# Mutating a minibinder against ribonuclease P protein component 2

The target was ribonuclease P protein component 2 from a Nanoarchaeota archaeon.

Target sequence: MKPVIPSLREKKRYLVFEIKSNTSFKQQSAEKAVTEEILKFIGTLGYSKAGVIFLKDNYKNNKGILRVGNKHVDEIKMALGLIKQIEKKNVQVNTIYVSGILNKAKKYLKED

Starting binder sequence: DEEEEERIKRIRKLIAEKEDELLKKVDDSEKRKLRRIFDYFFSVPPSQFFHQLRVLIKYLKKKNHNYDEFVKEIEKIQ

The two are predicted to dock like this:
Amino acid sequence: MKPVIPSLREKKRYLVFEIKSNTSFKQQSAEKAVTEEILKFIGTLGYSKAGVIFLKDNYKNNKGILRVGNKHVDEIKMALGLIKQIEKKNVQVNTIYVSGILNKAKKYLKED
Amino acid sequence: DEEEEERIKRIRKLIAEKEDELLKKVDDSEKRKLRRIFDYFFSVPPSQFFHQLRVLIKYLKKKNHNYDEFVKEIEKIQ
Repeated sequence: MKPVIPSLREKKRYLVFEIKSNTSFKQQSAEKAVTEEILKFIGTLGYSKAGVIFLKDNYKNNKGILRVGNKHVDEIKMALGLIKQIEKKNVQVNTIYVSGILNKAKKYLKED
Repeated sequence: DEEEEERIKRIRKLIAEKEDELLKKVDDSEKRKLRRIFDYFFSVPPSQFFHQLRVLIKYLKKKNHNYDEFVKEIEKIQ
């Protein structure tokens, strides 16, 4: 007996970020820097509420994809922008695309 | 760009003038976030300034109405 709520899923967005630097970073280093900064900015509860998932298989050319709750996109963009260094090297992290469709987001991983 | 640098100076001055007022309106968690954000804007190179400023504007518009006047002042300058 239990009715399924018609819209059980929270709207998700795929945020494509770019790490601008003279250095290419491995996926693990990028994930560490990104997730640590987001956690630091919004806290543990906020991190859980935002539904942040780093898409490990979708990292290429210093670009990656985060899946986040729709209502949290601008908060995550702000957090990413505060990243100053990865592996003690200066970086700028920009959000370059946001989409509800993963395959559209994946197209932004290619080299410019 | 002399005009761009002047706009940056004006925005930094506005942040400096409004920071204490804005911090009084928000809880301790948001104060911590704002201090980090504002400190960033005083150190960011000109080439990155307006990109991050646009991100800040969208962030503030979604947080609450306490920022409405501040955001309008920023938008006048840029």

All structures, and all judgments of whether a mutation strengthened, weakened or preserved binding, were computed rather than measured.

## Helix 3 and the preceding loop

The binder was first altered by Lys62Asn, which tightened its predicted grip on the target. In helix 3, Lys62 had packed against target Asp74 and formed a salt bridge with it. Asparagine made a hydrogen bond instead, suggesting that a short, neutral partner was enough for this carboxylate. The variant became the working design.

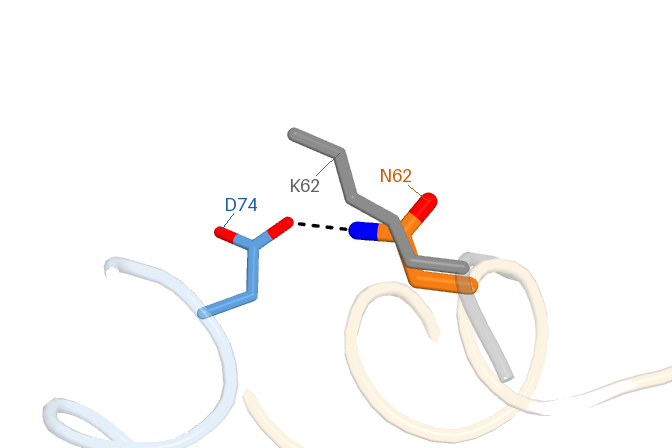
Lys62Asn beside target Asp74, with the old side chain in gray, the new one in orange and the target in blue. The close-ups each come from a single predicted structure, whose polar contacts are dashed; only those that persist from model to model count as bonds in the text.

The predicted effect of Gln48Leu was unfavorable, and the mutation was dropped. Gln48, in the binder's loop, had both packed against and hydrogen-bonded to target Gln92. Leucine kept the packing but has no polar group on its side chain, so the lost bond was the likely cost.

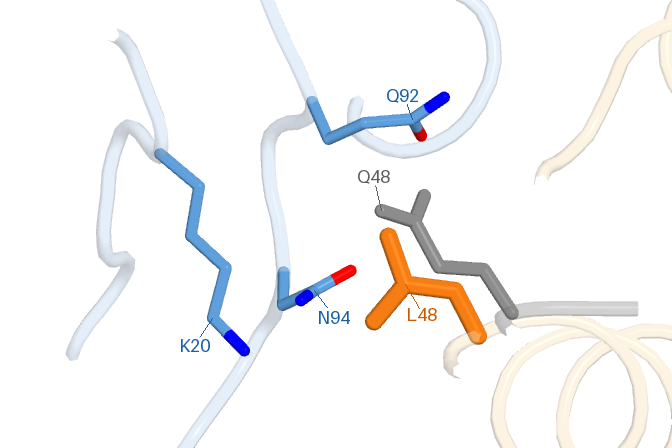
Gln48Leu with target Lys20, Gln92 and Asn94.

Variant Val55Asp showed a large loss in computed affinity and was rejected. Val55, in helix 3, had rested against target Lys77 and Met78, whereas aspartate scarcely reached either. Despite the nearby positive charge, this site appeared to need nonpolar packing.

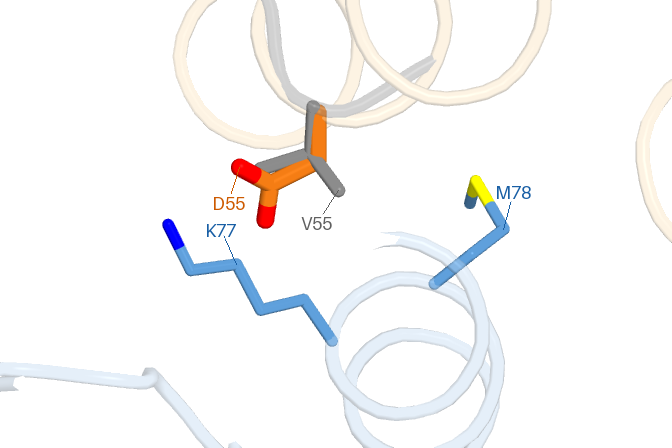
Val55Asp with target Lys77 and Met78.

## Around target Leu82, Met78 and Gln92

Tyr40Ala was predicted to enhance affinity and was carried forward. The tyrosine, in helix 2, had lain against target Leu82, which alanine only grazed. Meanwhile, binder Gln48 gained a hydrogen bond to target Asn94. Removing the bulky ring may have let the binder settle differently.

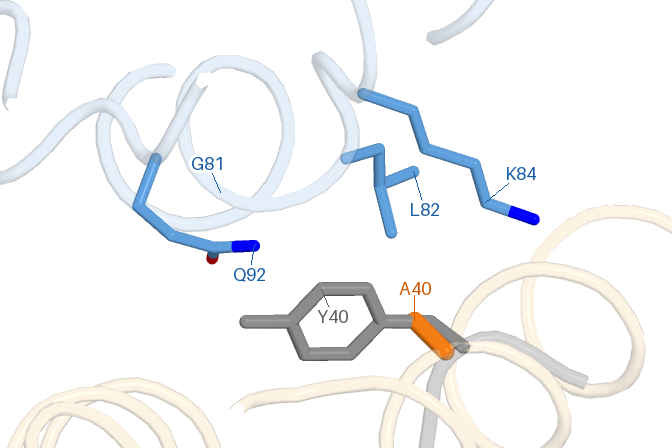
Tyr40Ala with target Gly81, Leu82, Lys84 and Gln92.

With Val44Glu in place, the modelled binder roughly matched the working design, so valine stayed. This loop residue had made only a glancing contact with target Gln92. Glutamate formed a salt bridge with target Lys84, and binder Lys63 gained one with target Glu75. Such pairs may earn little when they compete with water.

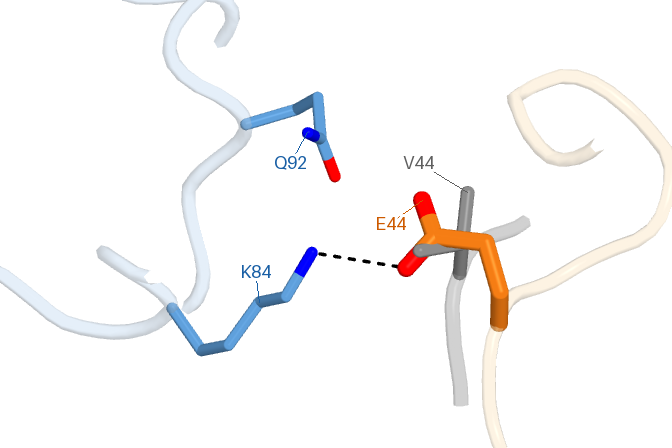
Val44Glu with target Lys84 and Gln92.

Introduced into helix 3, Leu56Ala was about neutral for predicted binding and was not kept. Alanine still packed against target Met78, as leucine had, so a large side chain seemed unnecessary. Elsewhere, binder Lys33 lost its salt bridge to target Glu75 and binder Ile37 its contact with target Leu82, without evident penalty.

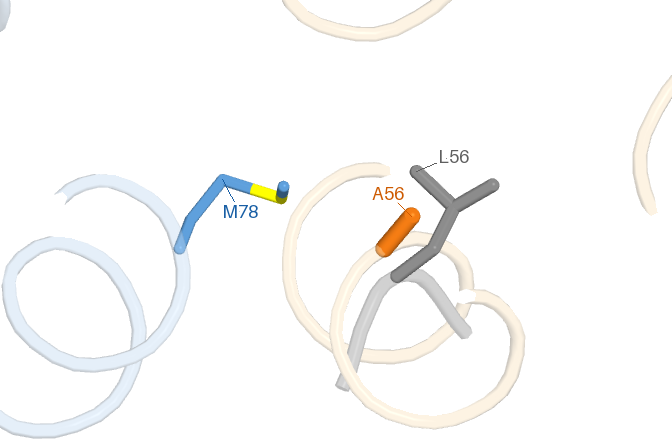
Leu56Ala beside target Met78.

The loop was next altered by Pro45Leu, which left the predicted grip much as it was. Proline had only brushed target Gln92, and leucine found no lasting contact, so little was apparently at stake. Proline was retained.

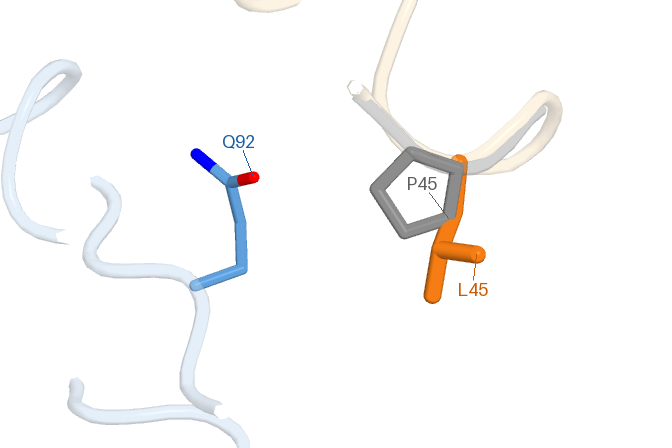
Pro45Leu near target Gln92.

## The target's strand and the flanking charges

The computed effect of His51Tyr was favorable, and it entered the working design. Histidine, in helix 3, had packed against target Asn94. Tyrosine preserved that contact and added a hydrogen bond to the backbone of target Thr95. Its longer, hydroxyl-tipped side chain probably suited the polar backbone of this strand.

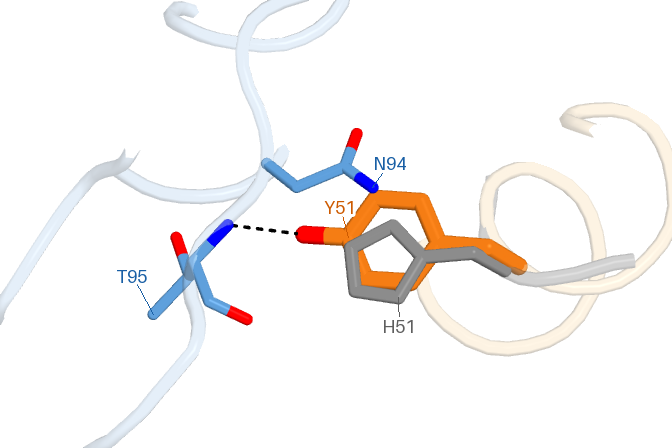
His51Tyr with target Asn94 and Thr95.

Variant Lys33Arg gave no clear change in predicted affinity and was set aside. Both residues packed from helix 2 against target Phe41. Arginine exchanged the salt bridge to target Glu75 for a hydrogen bond to that phenylalanine's backbone, seemingly an even trade.

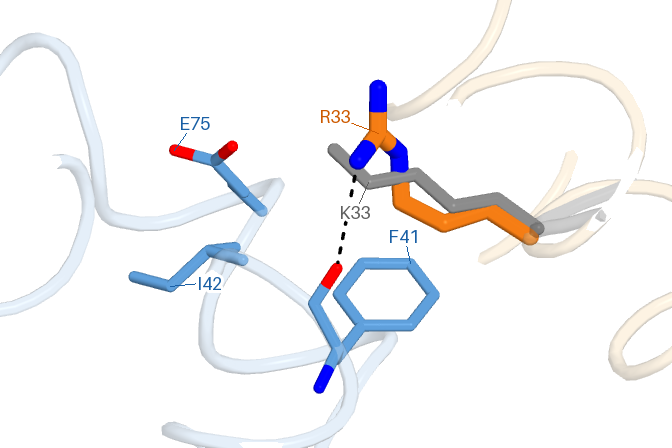
Lys33Arg with target Phe41, Ile42 and Glu75.

Lys58Arg seemed to leave modelled affinity intact, and lysine remained. From helix 3, either side chain packed against target Asp74 and formed a salt bridge with it. Arginine also brought its charge close to the positive target Lys77, but the shared pairing with aspartate probably explained the similar results.

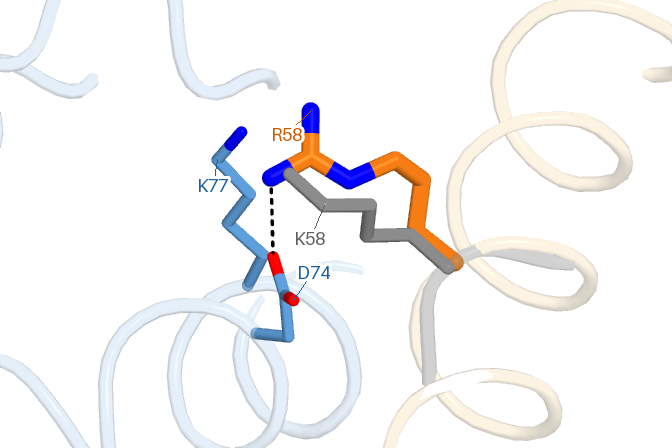
Lys58Arg with target Asp74 and Lys77.

With Tyr51Ser in place, the binder was predicted to fall far short of the working design, and tyrosine was kept. Serine lost both the packing against target Asn94 and the bond to the backbone of target Thr95. Binder Gln52 also lost its packing and backbone hydrogen bond with target Gly81. A hydroxyl evidently did little without the ring's reach and surface.

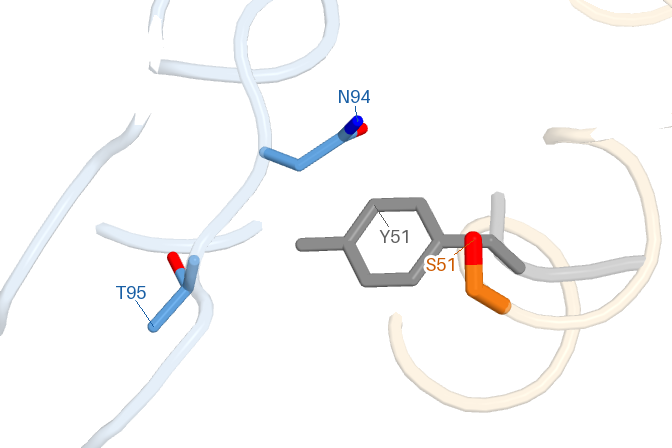
Tyr51Ser with target Asn94 and Thr95.

## The face of helix 2

Introduced into the binder, Ile37Leu was a severe setback for predicted binding and was discarded. Isoleucine had nestled against target Phe41, Met78 and Leu82, but the leucine variant could not be placed reliably on the target. The two residues differ only in branching, so side-chain shape may matter here, although no contacts were available to confirm this.

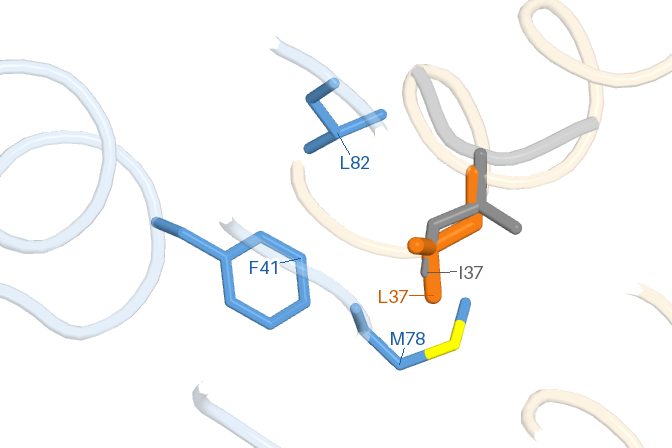
Ile37Leu with target Phe41, Met78 and Leu82.

The binder was then altered by Arg36Glu, which greatly loosened its predicted grip and was not adopted. Arginine had formed a salt bridge with target Glu37 and packed against target Lys40 and Leu82, despite sharing the lysine's charge. The variant's binding arrangement was uncertain. Reversing the charge plausibly turned attraction to target Glu37 into repulsion, while the shorter side chain offered less packing.

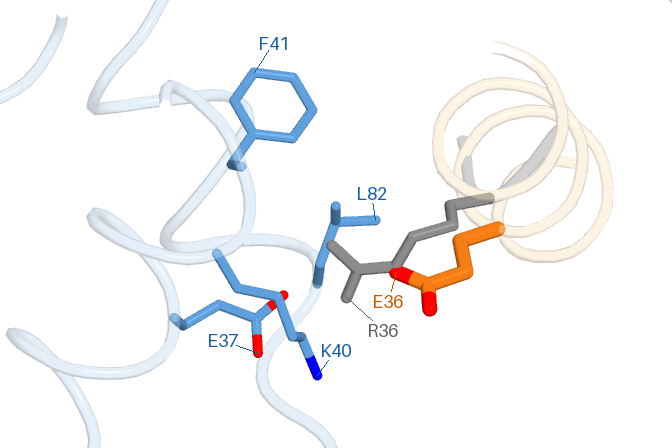
Arg36Glu with target Glu37, Lys40, Phe41 and Leu82.

## The loop and the helices on either side

The predicted effect of Gln48Asn was favorable, and the working design took it up. Glutamine had by then been packing against target Gln92 and hydrogen-bonding to target Asn94. Asparagine kept these contacts and added hydrogen bonds to target Lys20 and Gln92. Together with the leucine result, this suggested that the site rewarded a well-placed amide, with the shorter one fitting better.

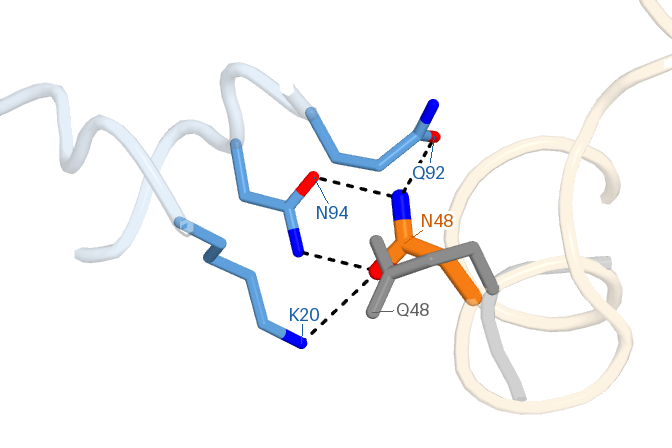
Gln48Asn with target Lys20, Gln92 and Asn94.

Variant Gln52Met showed essentially no change in computed affinity, so glutamine stayed. Both side chains lay against target Gly81 from helix 3. Glycine leaves the target's backbone open to contact, and residues of similar length apparently covered it equally well.

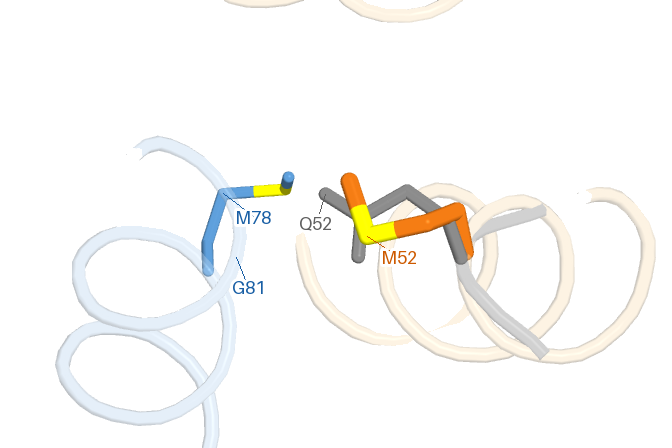
Gln52Met with target Met78 and Gly81.

Leu56Asp was predicted to diminish affinity sharply and was rejected. Leucine was now only just in contact with target Met78, and the aspartate variant yielded no dependable model of the complex. Since alanine had been tolerated, lost bulk was an unlikely cause. A charge in nonpolar surroundings may have disturbed the interface or the binder's own fold.

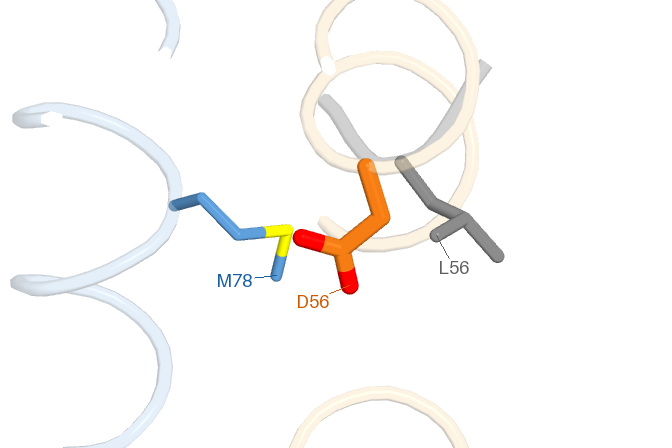
Leu56Asp beside target Met78, with the variant laid onto the earlier design's pose.

With Phe42Ala in place, the binder was expected to bind about as well as the working design, which remained unchanged. Neither residue at this helix 2 position touched the target consistently. Binder Asp39 gained a salt bridge to target Lys84, and binder Ala40 packed against target Leu82, but these additions brought no clear benefit.

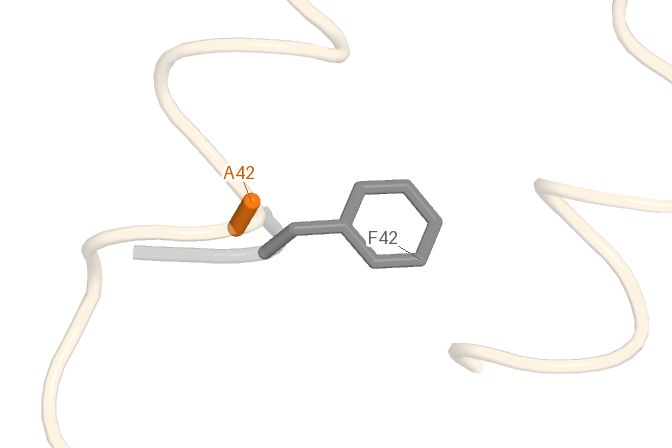
Phe42Ala, with no target residue close enough to be drawn.

Introduced into helix 3, Tyr59Leu was a major setback for predicted binding and was not retained. Tyrosine had spanned target Phe41, Glu75 and Met78, whereas leucine merely skimmed the glutamate. Binder Arg36 and Ile37 also lost contact with target Leu82, and binder Asn48 lost its bond to target Gln92. New hydrogen bonds from binder Ser43, Ser47 and Gln52 to target Lys84, Gln92 and the Met78 backbone, respectively, did not compensate. The broad ring probably helped seat the whole interface.

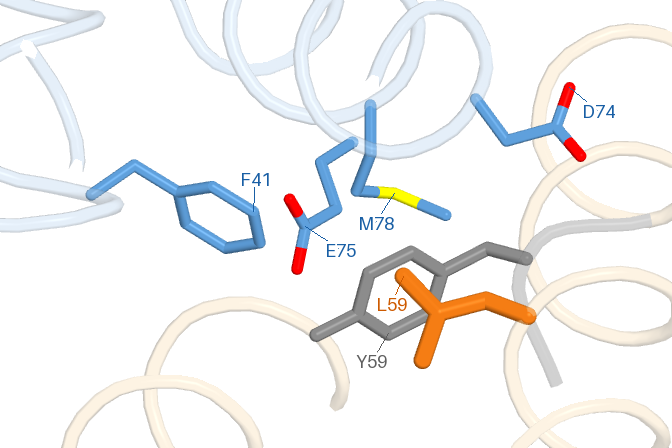
Tyr59Leu with target Phe41, Asp74, Glu75 and Met78.

## What the target wants from a binder

The best design combined Tyr40Ala, Gln48Asn, His51Tyr and Lys62Asn. Its predicted binding was far better than that of the starting binder, and its interface was modelled with confidence.

Final binder sequence: DEEEEERIKRIRKLIAEKEDELLKKVDDSEKRKLRRIFDAFFSVPPSNFFYQLRVLIKYLKNKNHNYDEFVKEIEKIQ

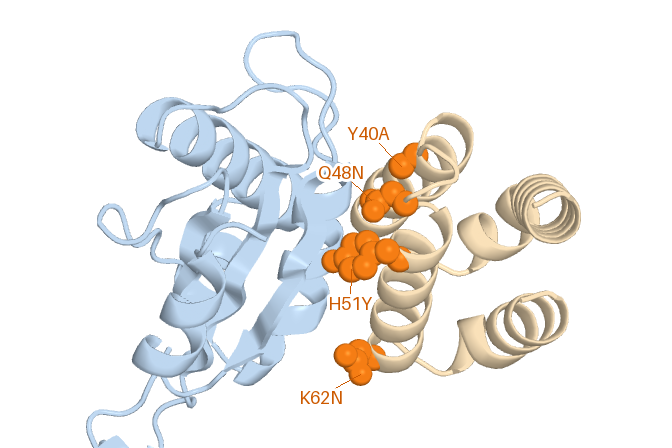
The final complex, with the target in pale blue, the binder in pale orange and the side chains that differ from the start as orange spheres.

The predictions favored closely fitted packing over target Phe41, Met78 and Leu82, carried by binder Ile37, Val55 and the aromatic Tyr59. Along the target's strands, they favored polar groups with the right reach: binder Asn48 for target Lys20, Gln92 and Asn94, and binder Tyr51 for the backbone of target Thr95. They also preferred a long, positive side chain at binder position 36, opposite target Glu37, a small one at 40, and asparagine over lysine at 62, beside target Asp74.

Lysine and arginine served about equally at binder positions 33 and 58, and the mutations tried at 42, 44, 45 and 52 mattered little. The changes to avoid, according to the predictions, were acidic residues at 36, 55 or 56, loss of the ring at 51 or 59, a nonpolar residue at 48, and even the seemingly conservative exchange of isoleucine for leucine at 37.